Biochemist: The target is a HEAT repeat domain-containing protein from an unclassified Streptomyces, possibly just one domain of it.

Target sequence: MRDGDLLPEITRALLSLAEAPDADVRGEAAAALAGSPDRTPAVADALAVLLGEDNQLVRLEAAYGLALRDDPRTAEAIERVGPLGDGFEHDPRVDGLWRWRWRNGNSPGE

Starting nanobody, numbered sequentially: DVQLQESGGGLVQAGGSLRLSCAASGSISRFPLLGWWRQAPGKEREFVARIIIGRDTELADSVKGRFTISIDSAENTLALQMNRLKPEDTAVYYCFAESLSSYWGQGTQVTVSS

In silico complex, binder last:
């Protein structure tokens, strides 16, 4: 059975976990939703909600997921991640977000 | 909070050379983009050079062949080697670092006398 045949059921489960009371569960759901091949608006909308999480790494995952979808909320999402400290040298999510902003003509460094 | 501090500016005769350095608080490698901008009196700040990590460097047309930008990983600094300096290169030079936020140094004066 192909993974694509089960994708709507997997997405529904992940969307439910994104609303779980446990913040660690919501964070794991954020990573899975961000990396999901599901490109439906329901996933992008859930990622946008996850930009409100207290955990900066969860906000980073959500923002990256929006960038992978070329979602118009991505510029705002980058702002909501907030300043990153040490430990993000060559982080693919940071690089991907920066490259998305660069490609869309909004980088201050142009 | 990121702090950038330039050094190496000064007065030099036309045709001479200077090397600017920029020290960062924390690892300079955390920034996908590092660069140098400059501002001459009465002019807008203008791009000089940048490194995009994992890609080529870029230099403004006015400095190509004369300036070189590099990262010194051992010293945790960004450098700008400026050769064959011209009076038109006279400006305050600013270090710039960018990730999801942008940071500027305080600037260092470069004055090229004829």

Structural biologist: The structures and binding effects here are all model predictions, not experimental findings.

Biochemist: The first candidate has S to F at position 27 and L to S at position 100. Is predicted binding weaker or stronger?

Structural biologist: Weaker, and the pose changes. The binder's L100, in CDR3, lay against the target's I78, V94 and L97, a hydrophobic patch that serine probably cannot fill. Now S100 meets target A32, while F27 finds target D22 and V25. Neither mutation can be blamed alone.

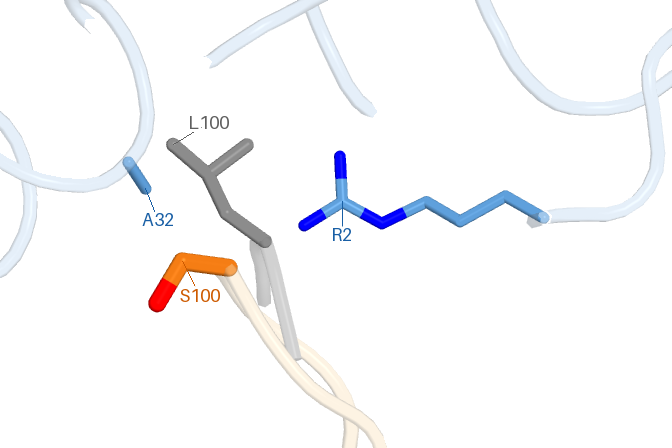
L to S at position 100 near target R2 and A32, with the old binder overlaid on the new pose; the old side chain is gray, the new orange and the target blue. Here and below, any dashes link polar atoms that lie close in one sampled model; the discussion ignores those that don't recur across predictions.

Biochemist: What is predicted for S to D at position 99?

Structural biologist: Improvement. This CDR3 residue keeps its backbone hydrogen bond to target R101 and now touches target L84. The binder's R30 also gains hydrogen bonds to the backbone of target L84 and G85, so the benefit may be partly indirect. D99 joins the running best.

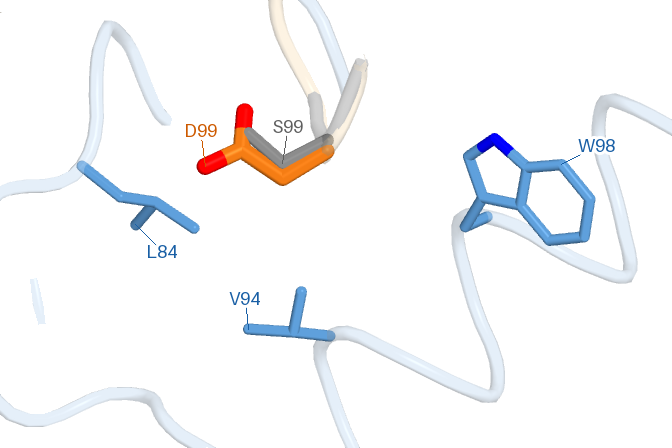
S to D at position 99, with target L84, V94 and W98.

Biochemist: Is L to G at position 33, with L to F at position 100, a predicted gain or loss?

Structural biologist: A large loss, with no reliable pose. The binder's L33, in CDR1, rested on target W98, W102 and G109. Glycine removes that side chain, and phenylalanine may fit the patch around binder L100 poorly, but their effects cannot be separated.

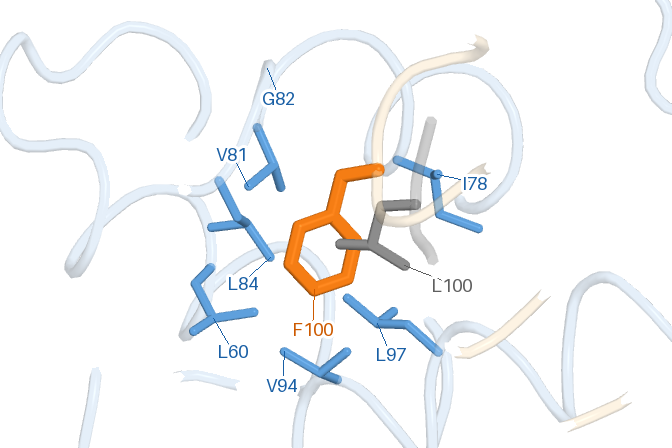
L to F at position 100, among target I78, V81, L84, V94 and L97.

Biochemist: Should F to Y at position 96 bind more weakly or more strongly?

Structural biologist: Neither, by prediction. The phenylalanine lay against target P108 and G109. Tyrosine trades the P108 contact for a hydrogen bond to the G109 backbone, while binder I53 loses its backbone bond to target R99. The changes seem to cancel, and F96 stays.

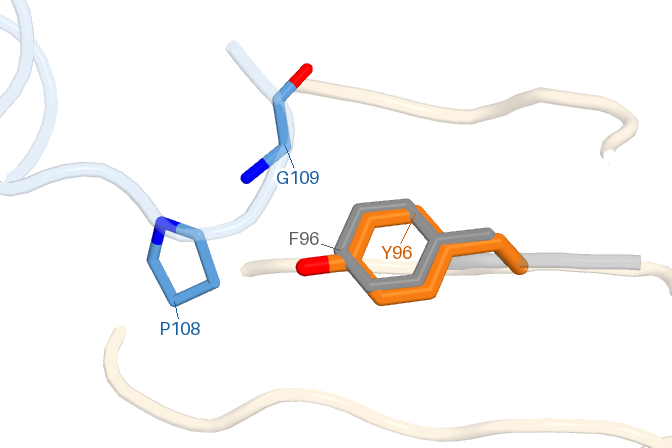
F to Y at position 96, beside target P108 and G109.

Biochemist: What is the forecast for P to Y at position 32 plus D to L at position 99?

Structural biologist: Decline. Binder P32 touched target W98, and tyrosine extends to target E89, V94 and D95 as well. However, binder L99 lacks the backbone bond to target R101, and binder R30 leaves target L84 for a salt bridge with D86. New contacts evidently need not repay lost ones.

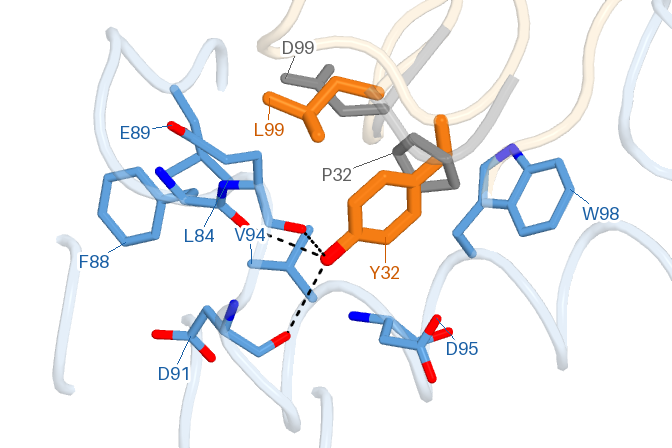
P to Y at position 32 and D to L at position 99, with target L84, E89, V94, D95 and W98.

Biochemist: Gain or loss for R to H at position 30?

Structural biologist: A large predicted loss. This CDR1 arginine hydrogen-bonded to the backbone of target L84 and G85, whereas histidine only rests against target F88. It probably lacks the reach to donate hydrogen bonds to that loop.

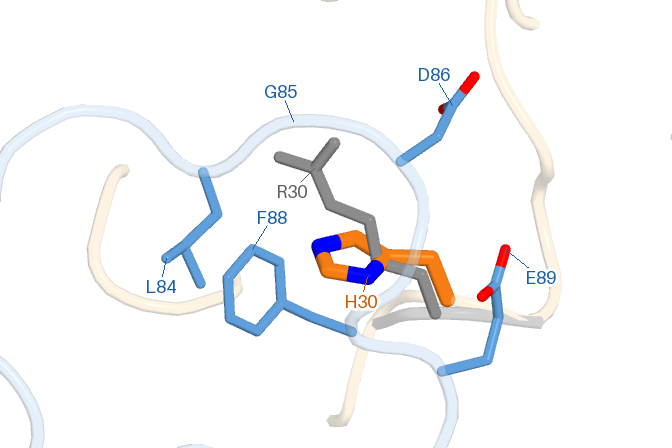
R to H at position 30, with target L84, G85 and F88.

Biochemist: Weaker or stronger with L to V at position 33 and L to Y at position 100?

Structural biologist: Weaker in the model, and differently placed. Binder Y100 abandons the leucine's patch and hydrogen-bonds to target T11 and S36, while binder V33, away from the tryptophans, only grazes target I10. Both replacements are fairly hydrophobic, which suggests that shape matters too.

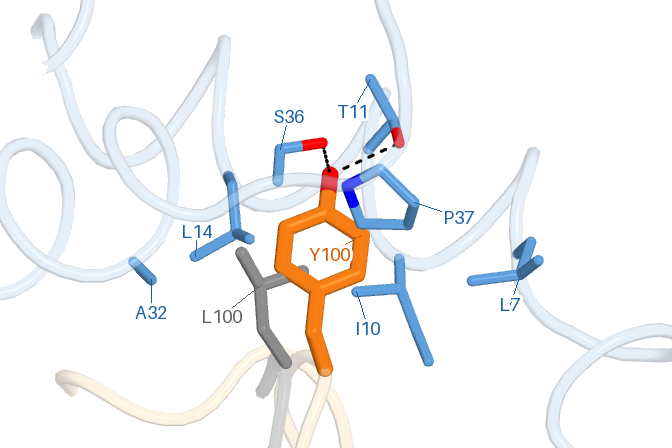
L to Y at position 100, with the old binder overlaid on the new pose, near target I10, T11 and S36.

Biochemist: Sum up F to W at position 96 with D to A at position 99.

Structural biologist: A steep predicted decline, with no dependable pose. Tryptophan adds bulk where binder F96 met target P108 and G109, and alanine removes the carboxylate near target L84. This pair cannot tell us which matters more.

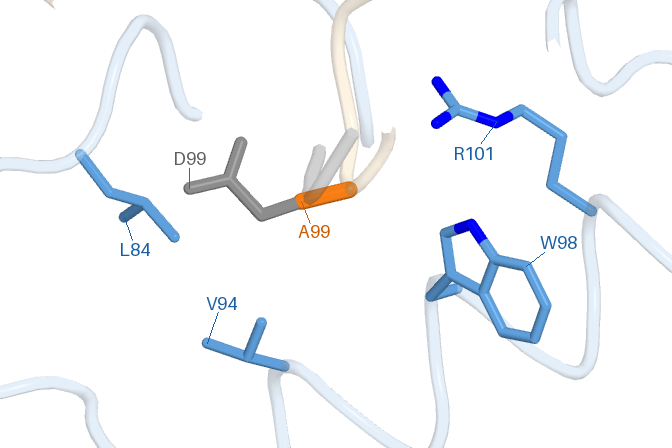
D to A at position 99, overlaid on the earlier design's pose, with target L84, V94, W98 and R101.

Biochemist: Do you expect a gain or a loss from G to Y at position 54?

Structural biologist: A predicted gain. This CDR2 glycine had no lasting contact. Tyrosine lies against target H90 and D95 and hydrogen-bonds to D95, apparently putting unused surface to work. Neighboring binder I53 loses a backbone bond but settles against target W98 and R99. Y54 is carried forward.

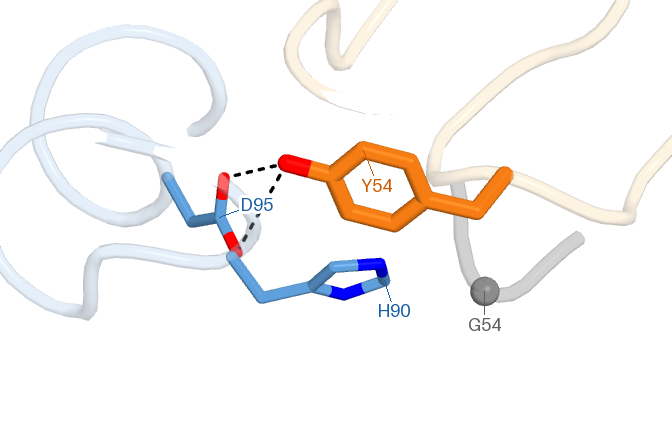
G to Y at position 54, with the old binder overlaid on the new pose, beside target H90 and D95.

Biochemist: Is L to F at position 33 weaker or stronger?

Structural biologist: Much weaker, as modelled. The ring still meets target W98 and W102 but loses G109, and binder R50 loses its hydrogen bond to that glycine's backbone. The extra bulk may disturb a close fit that suits leucine.

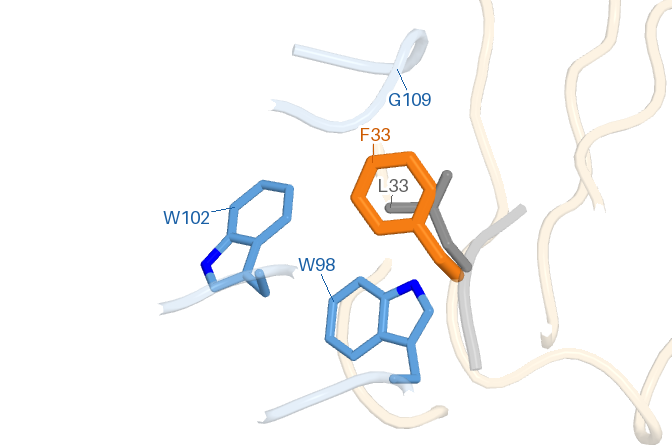
L to F at position 33, with target W98, W102 and G109.

Biochemist: A verdict on R to V at position 50 with L to E at position 100?

Structural biologist: Decline, a large one, and no trustworthy pose is predicted. Valine cannot reproduce the hydrogen bond from binder R50 to target G109, and glutamate would bring charge into the hydrophobic patch around target I78, V81 and L97. Either could be costly.

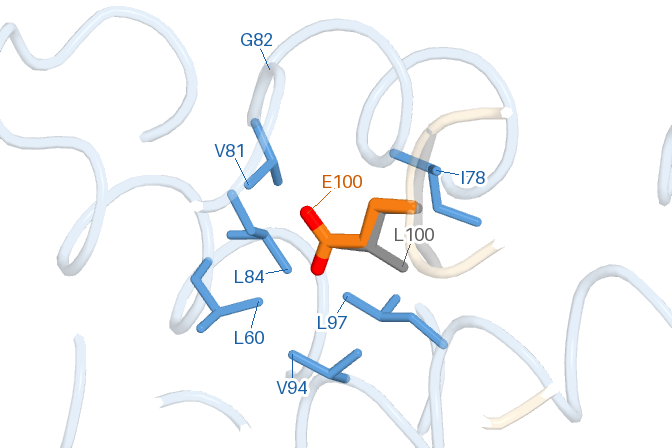
L to E at position 100, overlaid on the earlier design's pose, among target I78, V81, L84, V94 and L97.

Biochemist: Does R to N at position 30 come out as a gain or a loss?

Structural biologist: A heavy computed loss. In the running best, the arginine bonds to the backbone of target L84 and G85 and forms a salt bridge with target D86. Asparagine hydrogen-bonds only to D86, though it still touches target E89. As with histidine, length and positive charge seem to be missing.

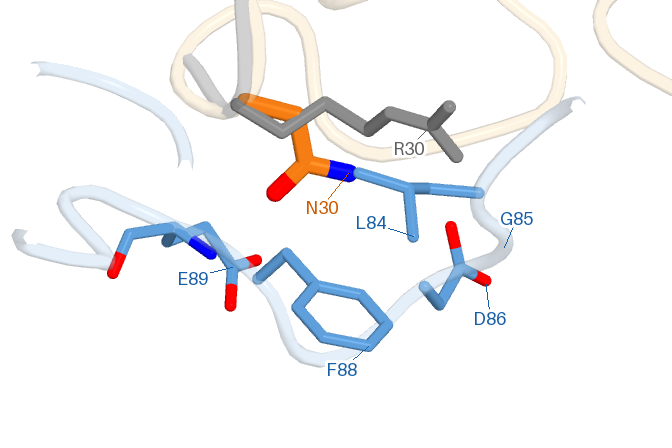
R to N at position 30, with target L84, G85, D86 and E89.

Biochemist: Weaker or stronger for E to M at position 98 plus Y to F at position 103?

Structural biologist: Far weaker by prediction, in another pose. Binder E98 hydrogen-bonded to target W98, S107 and the G109 backbone, and paired with the charge of target R101. Methionine cannot do that and ends up near target L14 and L17. Binder Y103 only brushed target P83 and L84, so I suspect position 98, without proof from this pair.

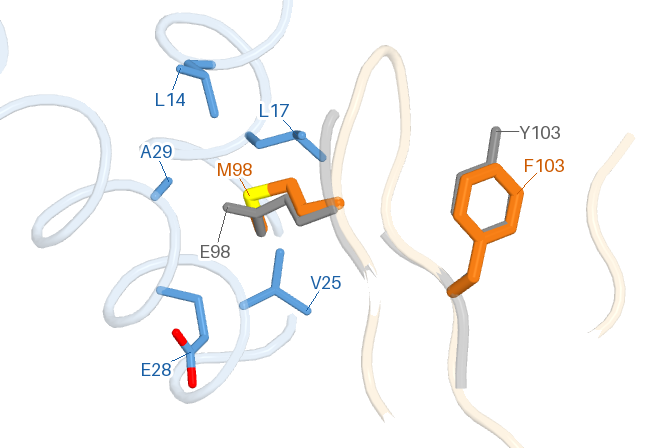
E to M at position 98 and Y to F at position 103, with the old binder overlaid on the new pose, near target L14, L17, E28 and A29.

Biochemist: Briefly, what follows from R to M at position 50 and Y to N at position 54?

Structural biologist: A sharp predicted decline, with no credible pose. Methionine might still cover target W102, but cannot donate the arginine's hydrogen bond to target G109. Asparagine gives up the ring against target H90 and D95. The two CDR2 mutations are confounded.

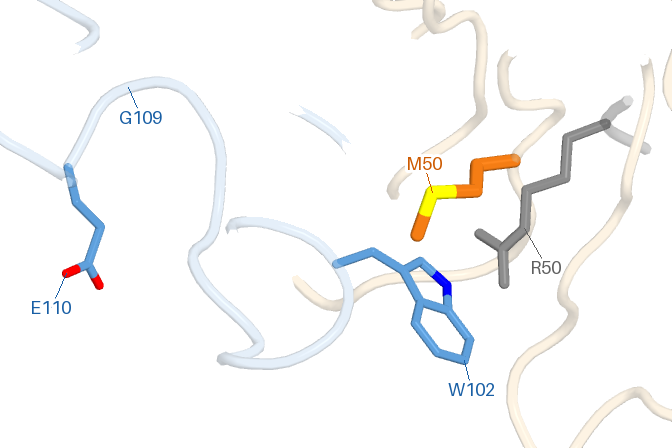
R to M at position 50, with target W102, G109 and E110.

Biochemist: Gain or loss with S to N at position 27?

Structural biologist: Seemingly neither; the prediction is a wash. Serine touched target E89, and asparagine just skims target D86 and E89, while binder S102 picks up target P108. This CDR1 position appears to accept either small polar residue, and S27 stays.

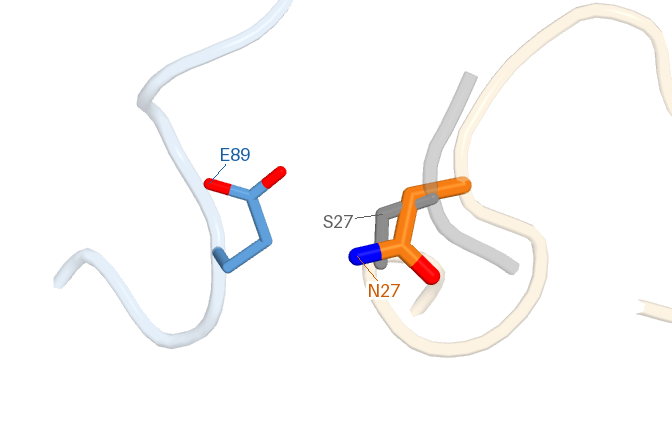
S to N at position 27, beside target E89.

Biochemist: And E to S at position 98, weaker or stronger?

Structural biologist: Predicted to be much weaker. Serine retains only the contact with target P108, losing the glutamate's hydrogen bonds and its salt bridge to target R101. Binder L33, R50 and L100 also shed contacts, suggesting that the glutamate holds the surrounding interface together.

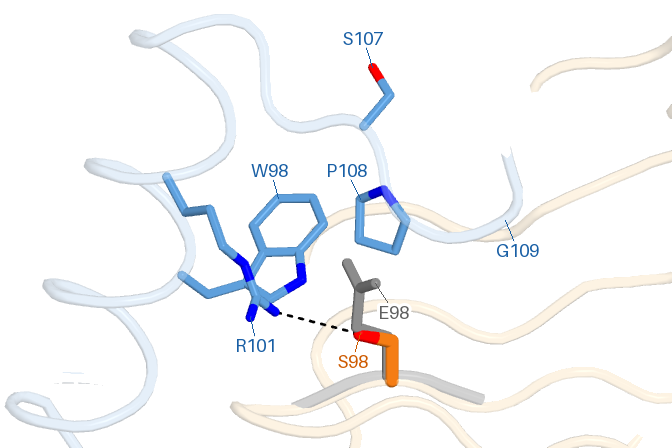
E to S at position 98, with target W98, R101, S107, P108 and G109.

Biochemist: What is the word on G to D at position 26 with I to L at position 53?

Structural biologist: Improvement, the model says, and both enter the running best. Binder L53 keeps target W98 and exchanges target R99 for D95. Binder S29 gains a backbone-to-backbone hydrogen bond with target H90. Binder D26 presses against target D86, which glycine only grazed, although like charges should repel. The contacts do not explain that, and neither mutation earns the credit alone.

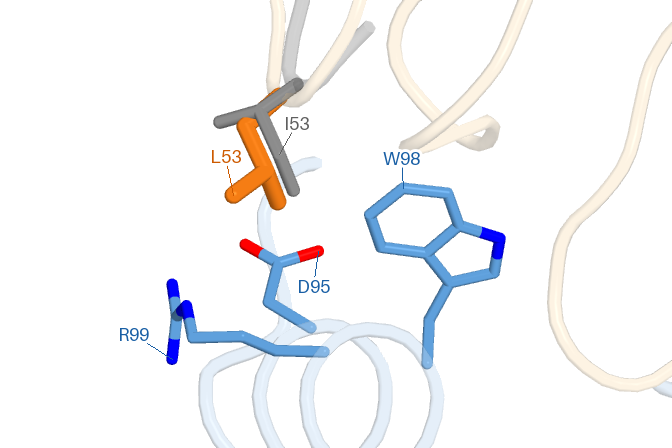
I to L at position 53, with target D95, W98 and R99.

Biochemist: Is D to Y at position 99 a gain or a loss?

Structural biologist: A major predicted loss, leaving no convincing pose. The aspartate's contact was a backbone hydrogen bond to target R101. A large ring may prevent that arrangement and misplace neighboring binder E98 and L100.

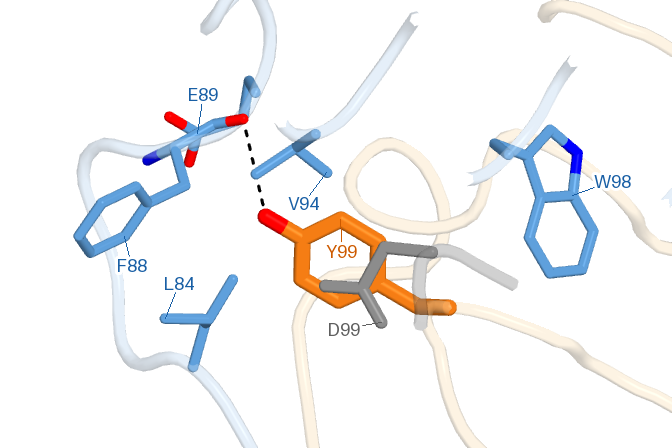
D to Y at position 99, with target L84, F88, V94 and W98.

Biochemist: Weaker or stronger with F to W at position 96 alone?

Structural biologist: Far weaker, by prediction. The contact moves from target G109 to P108, and binder S29 loses its backbone bond to target H90. Since tyrosine was tolerated, the wider indole probably fits badly here.

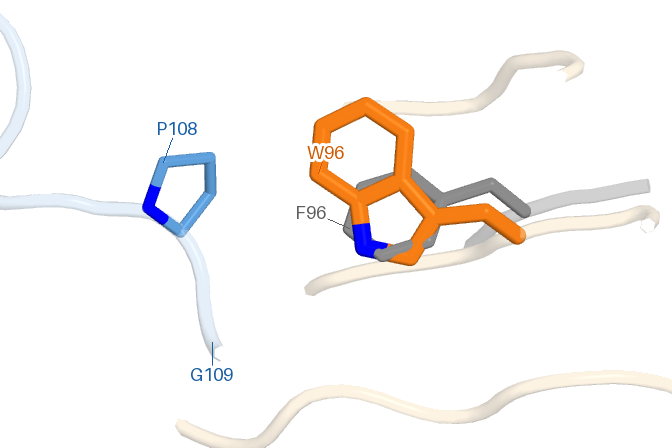
F to W at position 96, beside target P108 and G109.

Biochemist: Which design is best overall?

Structural biologist: The one with G to D at position 26, I to L at position 53, G to Y at position 54 and S to D at position 99. It is predicted to bind far better than the start, with a confidently modelled interface.

Its sequence: DVQLQESGGGLVQAGGSLRLSCAASDSISRFPLLGWWRQAPGKEREFVARIILYRDTELADSVKGRFTISIDSAENTLALQMNRLKPEDTAVYYCFAEDLSSYWGQGTQVTVSS

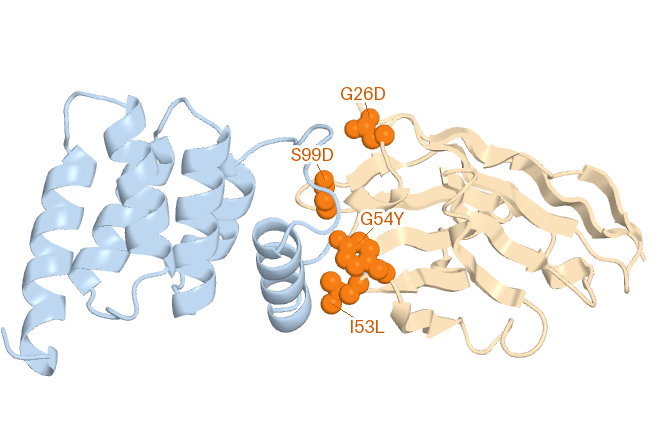
The whole final complex, with the target pale blue, the binder pale orange and side chains that differ from the start as orange spheres.

Biochemist: So what does this target want from a binder?

Structural biologist: The predictions favor glutamate at binder position 98, bonding to target W98, R101, S107 and G109, and arginine at 30, reaching the loop around target L84. They favor leucine at 33 against target W98, aspartate at 99, tyrosine at 54 against target H90 and D95, and phenylalanine or tyrosine at 96. They also support leucine at 100 in the hydrophobic patch and arginine at 50 by target W102 and G109, though those were only ever changed alongside other mutations.

They disfavor shortening or neutralizing binder R30 and E98, and adding bulk as phenylalanine at 33, tryptophan at 96 or tyrosine at 99. The modelled gains come from keeping those central contacts while adding new ones nearby.